# Tuning a minibinder against PaaD

The target is the phenylacetic acid degradation protein PaaD from Cytophagales, or possibly one domain of it. The site is a face of beta strands and the loops at its edges, approached by an 89-residue helical minibinder.

Target sequence: MNTDNNPYASLLGIEVVEVSAGMARVKTRVAPQHTNHLGYTHGGFLYSVADYAFELASNSHGIDAVGLTTSMEFHRPSTVGTALEAVAREIHLGKNIATYHIEVMAENKRIASFTGTVYRKS

Starting binder: DEAFDFFDREESAEFIENQERYLKQLAKANEVFDEVIDEVNPDGGFGDDMVEAYREFRRIIERAVLKGEEVDLEKLREYLLKEFEKAQQ

Predicted complex (target, then binder):
């Protein structure tokens, strides 16, 4: 599958590092347009970073996968200039559903965590 | 400021252990959910029924983990089958 067809991720400056079966790694750097009114990284931007890794990993098996549920927890703030990396890990791959856990990291510090489940259209 | 100092602390071993325990139980429970769906919805598709069932199933797992317990996978399967039978009405 072509993994560079995400104009929203491109708009936000989120880059793909690696995609393989059930795994995806993306990176970005927090820019001023990614912050809230307090100067911290916007929760919506963090969601978009994690969601892109989720999208890549869940669609890495050649079966259309559509989102069923997602949840996100915010652990630490971050600010402009912070390099962020998100890695999707496959928790379960089944015939009908698949579940992924994504951690958004700044070096060794957890910024946010994300768990998403897709419905697989087979 | 003080908020940044607090959040710059190292991750606790307890938090990491709890998260991994949750993810392991979630994986086992997802296998049960997947088996039930294959049994009751072989032609595919999803809607509000599946979303609600999955949401409640996740709450069951989260409550068990918070109590330091293992999810009873047989009770979970029975619960899911019952919920999907109601949706067929």
């Amino acid at each position: 599958m072509n993994t560079d067809n995400n104009p929203y991720a491109s708009l936000l400056g989120i880059e793909v590092v690696e995609v393989s079966a059930g795994m995806a790694r993306v990176k970005t750097r927090v820019a001023p347009q990614h912050t809230n009114h307090l100067g911290y990284t916007h929760g919506g931007f963090l969601y978009s970073v994690a969601d892109y890794a989720f999208e890549l990993a869940s669609n890495s098996h050649g079966i259309d996968a559509v989102g069923l549920t997602t949840s996100m927890e915010f652990h630490r703030p971050s600010t402009v200039g912070t390099a962020l990396e998100a890695v999707a890990r496959e928790i379960h791959l089944g015939k009908n559903i698949a579940t992924y856990h994504i951690e958004v990291m700044a070096e060794n510090k957890r910024i946010a965590s994300f768990t998403g489940t897709v419905y697989r259209k087979s | 400021d003080e908020a940044f100092d607090f959040f710059d602390r190292e991750e606790s071993a307890e938090f990491i252990e709890n998260q991994e325990r949750y993810l392991k139980q979630l994986a086992k429970a997802n296998e049960v959910f997947d088996e039930v769906i294959d049994e009751v919805n072989p032609d595919g598709g999803f809607g509000d029924d599946m979303v609600e069932a999955y949401r409640e199933f996740r709450r069951i797992i989260e409550r068990a983990v918070l109590k330091g317990e293992e999810v009873d996978l047989e009770k979970l399967r029975e619960y899911l089958l019952k919920e999907f039978e109601k949706a067929q009405q």

All structures and outcomes here are computer predictions, and real binding may differ. Each design mutates the running best. Mutated residues are always the binder's, and the partners they contact are the target's.

## Design 1

Q19Y, E31T and D34E all sit on helix 2. Gln19 hydrogen-bonds to target Arg110, Glu31 rests on His92, and Asp34 bonds to the backbone of Lys95, Asn96 and Ile97. Which is predicted to bind more strongly, variant or start?

Result: The start. Tyr19 reaches the target's strands and Glu34 keeps the backbone bonds, but Thr31 only grazes His92. Salt bridges lost to Arg76 and Lys109 may contribute.

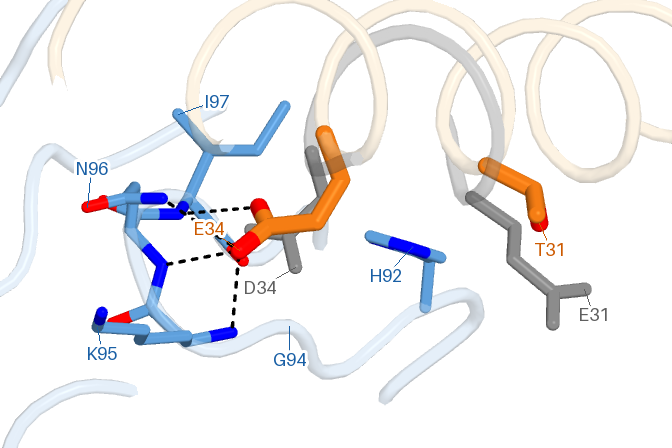
D34E and E31T near target His92 and Gly94 to Ile97, with old side chains gray, new ones orange and target residues blue. In every panel, a dashed line is a polar contact in that particular model; the text counts only contacts that most of the models share.

## Design 2

E20R and F33L alter helix 2, where Glu20 pairs with target Arg89 and Phe33 lies against Ile97. Is predicted binding gained or reduced?

Result: Reduced. Leu33 still meets Ile97, but Arg20 finds no partner. Replacing a salt bridge with like charges is a plausible cause.

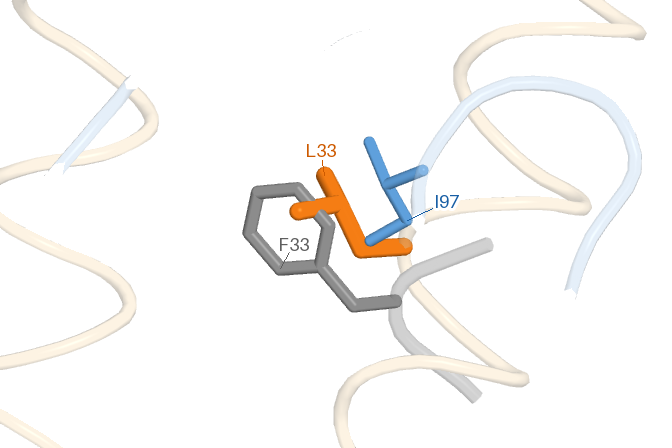
F33L beside target Ile97.

## Design 3

A27Y and E31Q change helix 2 residues that touch target Ile91 and His92, respectively. Any predicted binding penalty?

Result: Yes, a large one, and no reliable pose emerges. Tyrosine may be too bulky for alanine's space, though neither mutation is tested alone.

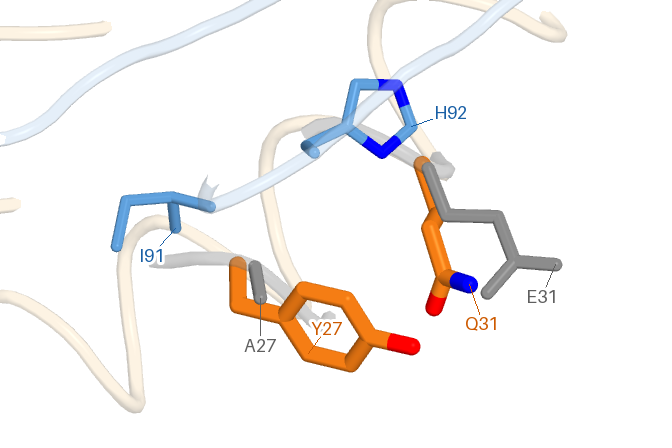
A27Y and E31Q by target Ile91 and His92.

## Design 4

E11Y replaces a salt-bridge partner of target Arg76 and Arg110, D34Y the aspartate holding the Lys95 loop, and G44F a loop glycine grazing Tyr119. How does predicted binding rank against the running best?

Result: Far weaker, with no trustworthy pose. Trading two bonded carboxylates for rings probably hurts, as may stiffening the binder's loop.

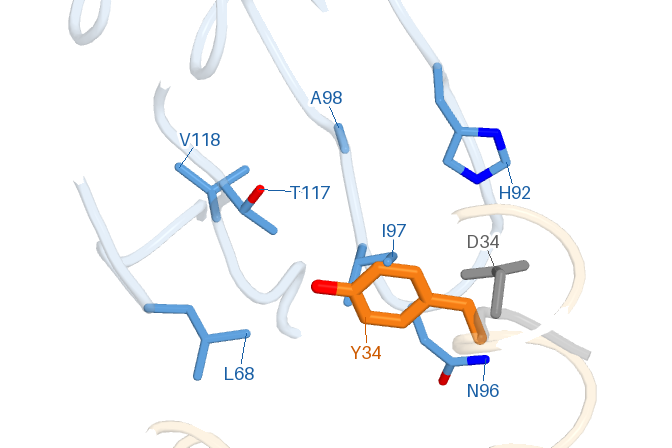
D34Y laid onto the earlier pose, near target His92, Asn96 and Ile97.

## Design 5

D38Y removes a salt bridge to target Lys95. V51G and Y54Q alter helix 3, where Val51 brushes Leu68 and Thr69, while Tyr54 covers both and bonds to Thr99 and Thr117. Does predicted binding rise or fall?

Result: It falls. Tyr38 makes only glancing contact and Gln54 retains just Thr117, suggesting that the ring and hydroxyl at 54 are missed.

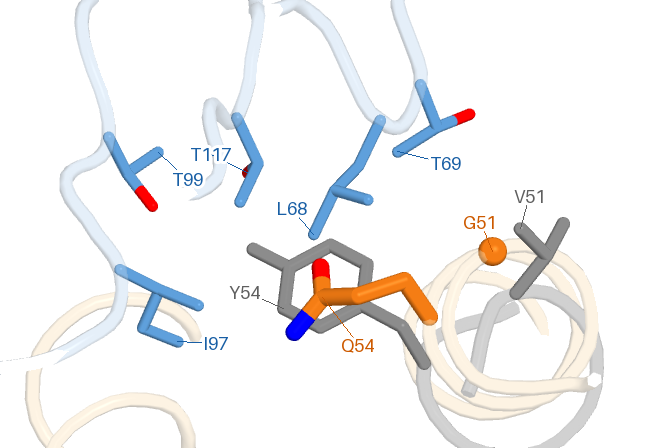
Y54Q and V51G over target Leu68, Thr69, Ile97, Thr99 and Thr117.

## Design 6

F4D replaces a helix 1 ring lying on target Pro77 and Thr79, and D34E lengthens the acid at the Lys95 loop. Is there a predicted cost?

Result: No, a bonus, and both mutations enter the running best. Asp4 has no steady partner, while Glu34 keeps the backbone bonds and also bonds to Asn96's side chain. That may help, though D34E also appeared in the weaker design 1.

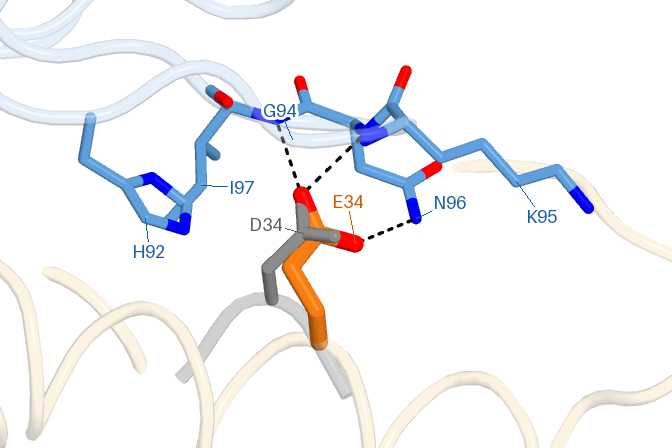
D34E against target Gly94 to Ile97.

## Design 7

E10G and L23A shrink two helix 2 residues. Glu10 skims target Arg76, and Leu23 nestles against Ile91 and His101. Which is expected to bind better, variant or running best?

Result: The running best. Gly10's backbone bonds to Arg110, but Ala23 no longer reaches His101, probably leaving that patch underfilled.

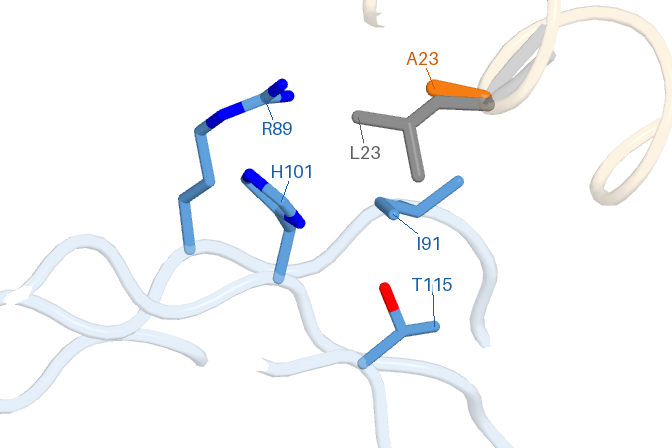
L23A near target Ile91 and His101.

## Design 8

E34M replaces the glutamate holding the target's Lys95 loop, and V51I enlarges a contact with Leu68. Is predicted binding gained or reduced?

Result: Sharply reduced, with no dependable pose. Methionine cannot match a carboxylate's hydrogen bonds to backbone NH groups, making it the likelier cause.

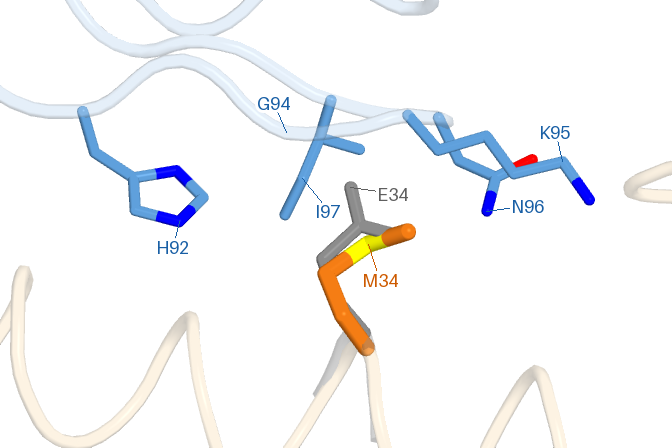
E34M laid onto the earlier pose, beside target Gly94 to Ile97.

## Design 9

F6W and S12Y change residues with no steady target contact, while E31Q neutralizes the glutamate on target His92. Any predicted penalty?

Result: Yes. Trp6 reaches His75 and Pro77, and Gln31 bonds to His92, yet binder Glu11 loses its bridge to Arg76. The contacts offer no clear explanation.

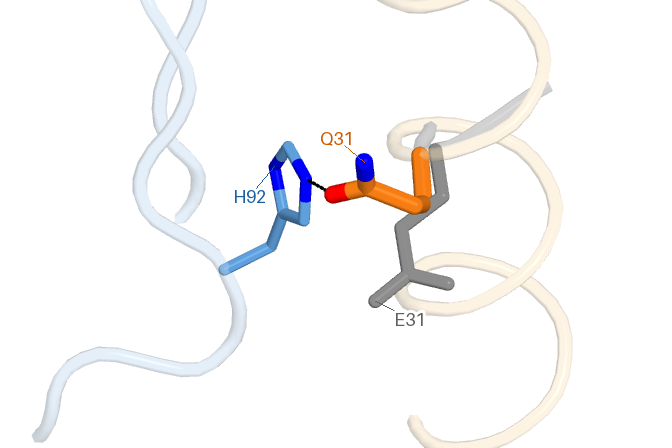
E31Q beside target His92.

## Design 10

F46I alters a loop residue touching target Leu68, Asn96 and Tyr119, and V51H another neighbor of Leu68. Does variant or running best have stronger predicted binding?

Result: Neither, so the running best stays. His51 keeps Leu68 while Ile46 loses contact, suggesting the ring at 46 is dispensable.

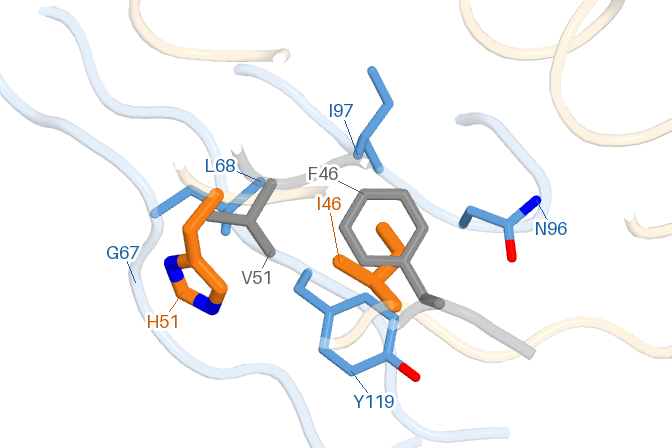
F46I and V51H near target Leu68, Asn96 and Tyr119.

## Design 11

F6W, F46M and F57M replace three phenylalanines. Only Phe46 has steady target contacts, with Leu68, Asn96 and Tyr119. Does predicted binding go up or down?

Result: Up, and all three carry forward. Met46 touches only Tyr119, and Trp6 and Met57 have no steady partners. The benefit may be indirect, as binder Gln19 gains a bond to Ser113 and Tyr54 one to Thr99.

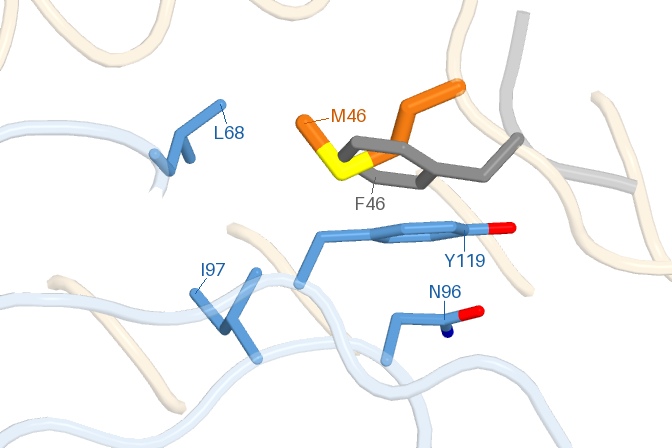
F46M near target Leu68, Asn96 and Tyr119.

## Design 12

E11A, F15L and L23K run along helix 2. Glu11 bridges target Arg76 and Arg110, Phe15 meets His75, and Leu23 covers Ile91 and His101. Is a binding cost predicted?

Result: Yes. Ala11 loses both bridges and Leu15 scarcely reaches His75. Lys23 keeps its contacts but brings charge to a largely nonpolar patch. Any of these could contribute.

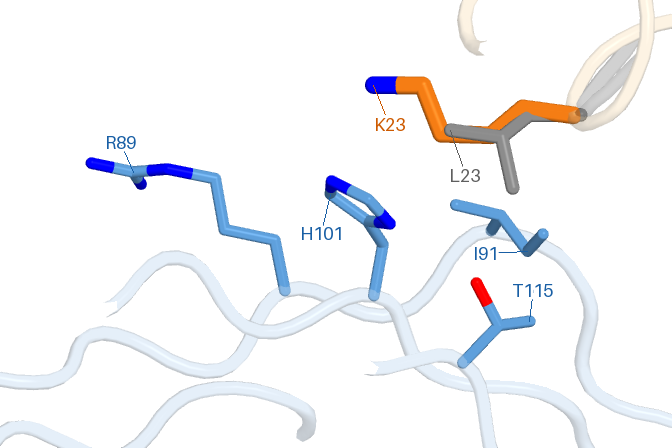
L23K against target Ile91 and His101.

## Design 13

D4M changes a helix 1 residue with no steady partner, and P42A a loop proline grazing target Lys95. How does predicted binding compare with the running best?

Result: About equal, so neither is kept. Both new residues lack steady contacts, and binder Asp38 loses its Lys95 bridge without evident cost.

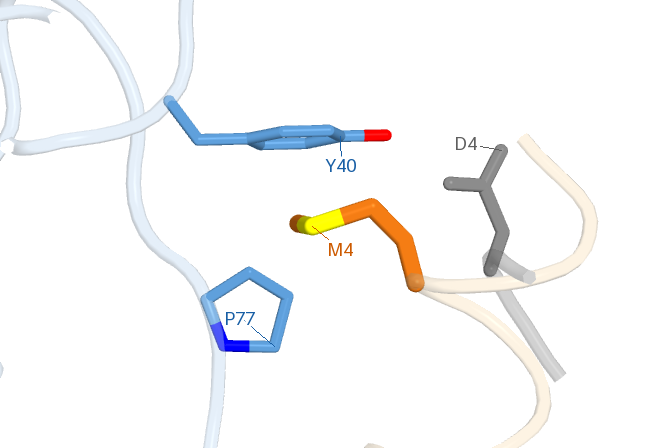
D4M near target Tyr40 and Pro77.

## Design 14

I37V trims a contact with target Asn96. Y54I replaces the ring spanning Leu68, Thr69, Ile97 and Thr117, and R58D an arginine bonded to Thr69 and Ser71. Is predicted binding gained or reduced?

Result: Reduced. Val37 hardly reaches Asn96, Asp58 keeps only Thr69, and Ile54 only Ile97. Losing tyrosine's breadth and hydroxyl again seems a likely factor.

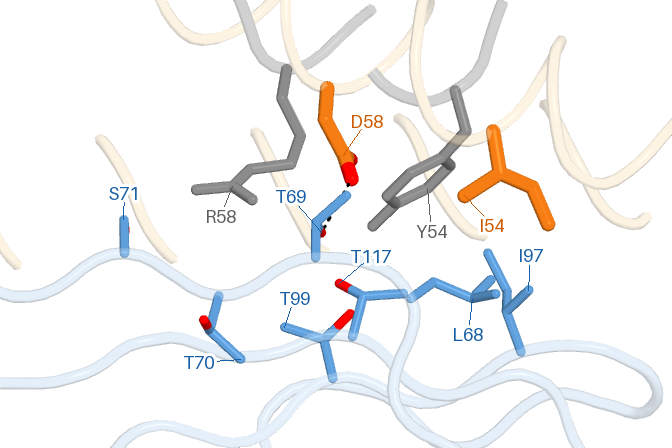
Y54I and R58D over target Leu68 to Ser71, Ile97, Thr99 and Thr117.

## Design 15

E14A and K24A change helix 2 residues without steady partners. Q19E charges a glutamine bonded to target His101, Arg110 and Ser113. Any predicted penalty?

Result: None, but no bonus, and nothing is kept. Glu19 bridges to Arg110 while sitting near negative Glu103, so attraction and repulsion may cancel.

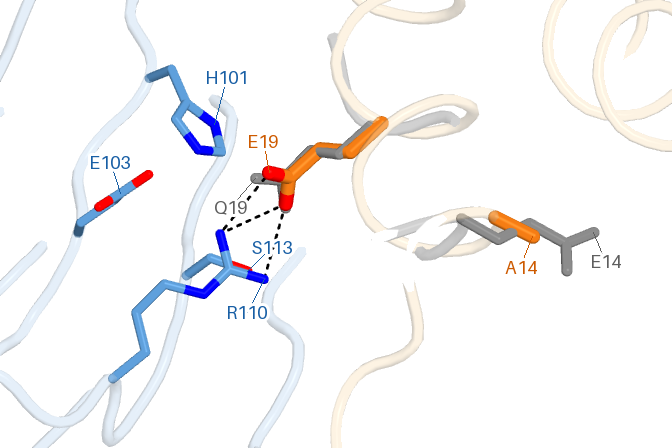
Q19E and E14A, with target His101, Glu103, Arg110 and Ser113.

## Design 16

R9Q alters a residue whose backbone bonds to target Arg76. E34S shortens the acid at the Lys95 loop, and Y54T the tyrosine bonded to Thr99 and Thr117. Which side does predicted binding favor, variant or running best?

Result: The running best, by a wide margin. Gln9 loses contact, Ser34 merely brushes the loop, and Thr54 keeps only Thr117. Two anchors probably go at once.

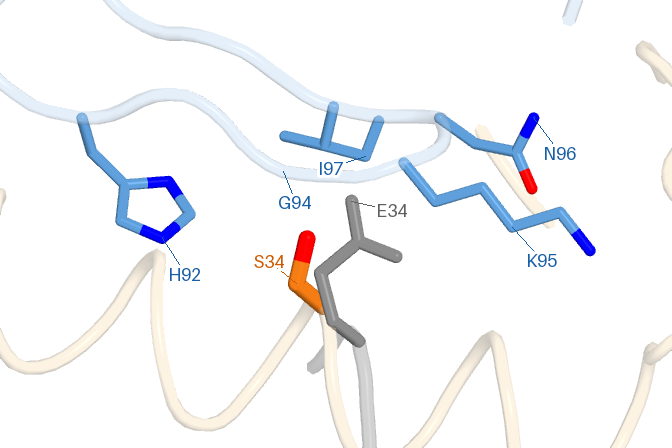
E34S near target His92, Gly94, Lys95 and Ile97.

## Design 17

Q19Y replaces the glutamine bonded to target His101, Arg110 and Ser113, and R58N shortens the arginine reaching Thr69 and Ser71. Does predicted binding rise or fall?

Result: It falls. Tyr19 bonds to His101 and Thr115 but gives up Arg110, while Asn58 loses contact. Both designs with Tyr19 fare worse, hinting that the ring fits poorly.

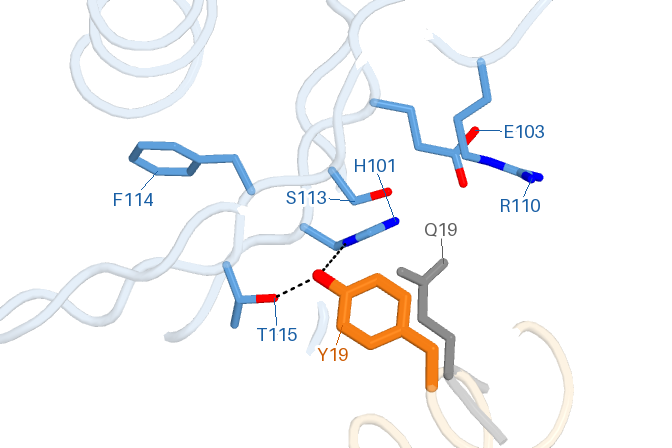
Q19Y among target His101, Arg110, Ser113 and Thr115.

## Design 18

I16F enlarges a helix 2 residue skimming target Arg110, and V51G removes a helix 3 side chain resting on Leu68. Is there a predicted cost?

Result: No, a gain, and both join the running best. Phe16 lies against His75 and Arg110, flat groups that suit an aromatic ring. Gly51 only grazes Leu68, but binder Arg55 now meets Thr69, so either mutation could be helping.

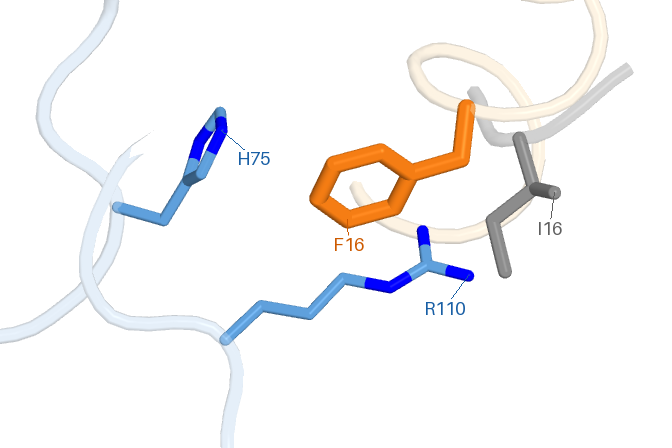
I16F beside target His75 and Arg110.

## Design 19

Q19E changes the glutamine contacting target His101 and Ser113, N41S a loop residue without steady partners, and R58V the arginine bonded to Thr69. How does predicted binding rank against the running best?

Result: About level, so nothing changes. Glu19 again sits between Arg110 and Glu103. Val58 loses contact, suggesting Arg58 is not essential.

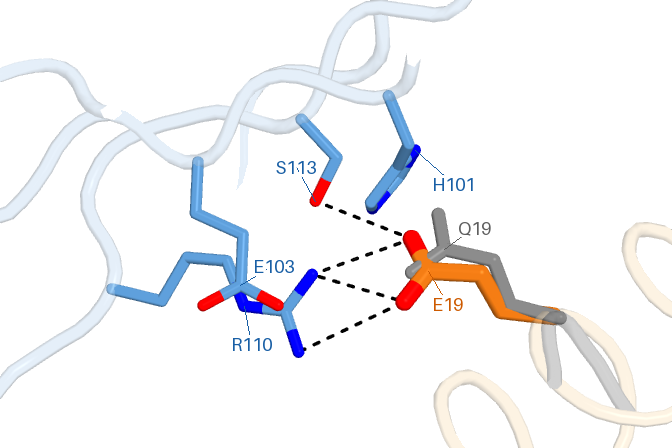
Q19E among target His101, Glu103, Arg110 and Ser113.

## The best design

Design 18 is the overall best, carrying F4D, F6W, I16F, D34E, F46M, V51G and F57M. It is predicted to bind far better than the start, with a confidently modelled interface. Here binder Asp4 bridges to target Arg76 and Lys109, and Trp6 rests on Pro77.

Final binder: DEADDWFDREESAEFFENQERYLKQLAKANEVFEEVIDEVNPDGGMGDDMGEAYREMRRIIERAVLKGEEVDLEKLREYLLKEFEKAQQ

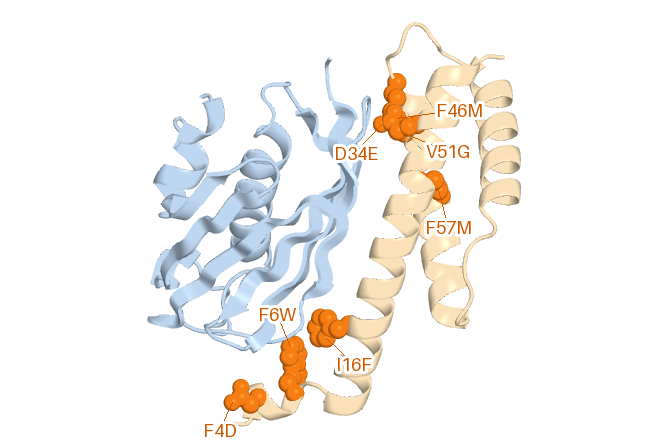
The final complex, with the target pale blue, the binder pale orange and side chains that differ from the start as orange spheres.

## What PaaD wants from a binder

These lessons are inferred from designs with several mutations each. The predictions most clearly favor an acid at binder position 34, bonded to the backbone of target Lys95 to Ile97. They also favor tyrosine at 54, covering target Leu68, Thr69 and Ile97 and bonding to Thr99 and Thr117. Every design that gives up either feature fares worse.

Along helix 2, they favor an aromatic at 16 against target His75 and Arg110, glutamine or glutamate at 19 by His101, an acid at 20 opposite Arg89, and leucine at 23 with a small residue at 27 over Ile91. Binder positions 46, 51 and 58 look more forgiving.

They argue against tyrosine at 19 or 27, positive charge at 20 or 23, and replacing the acid at 11, although that residue has no steady contact in the final model.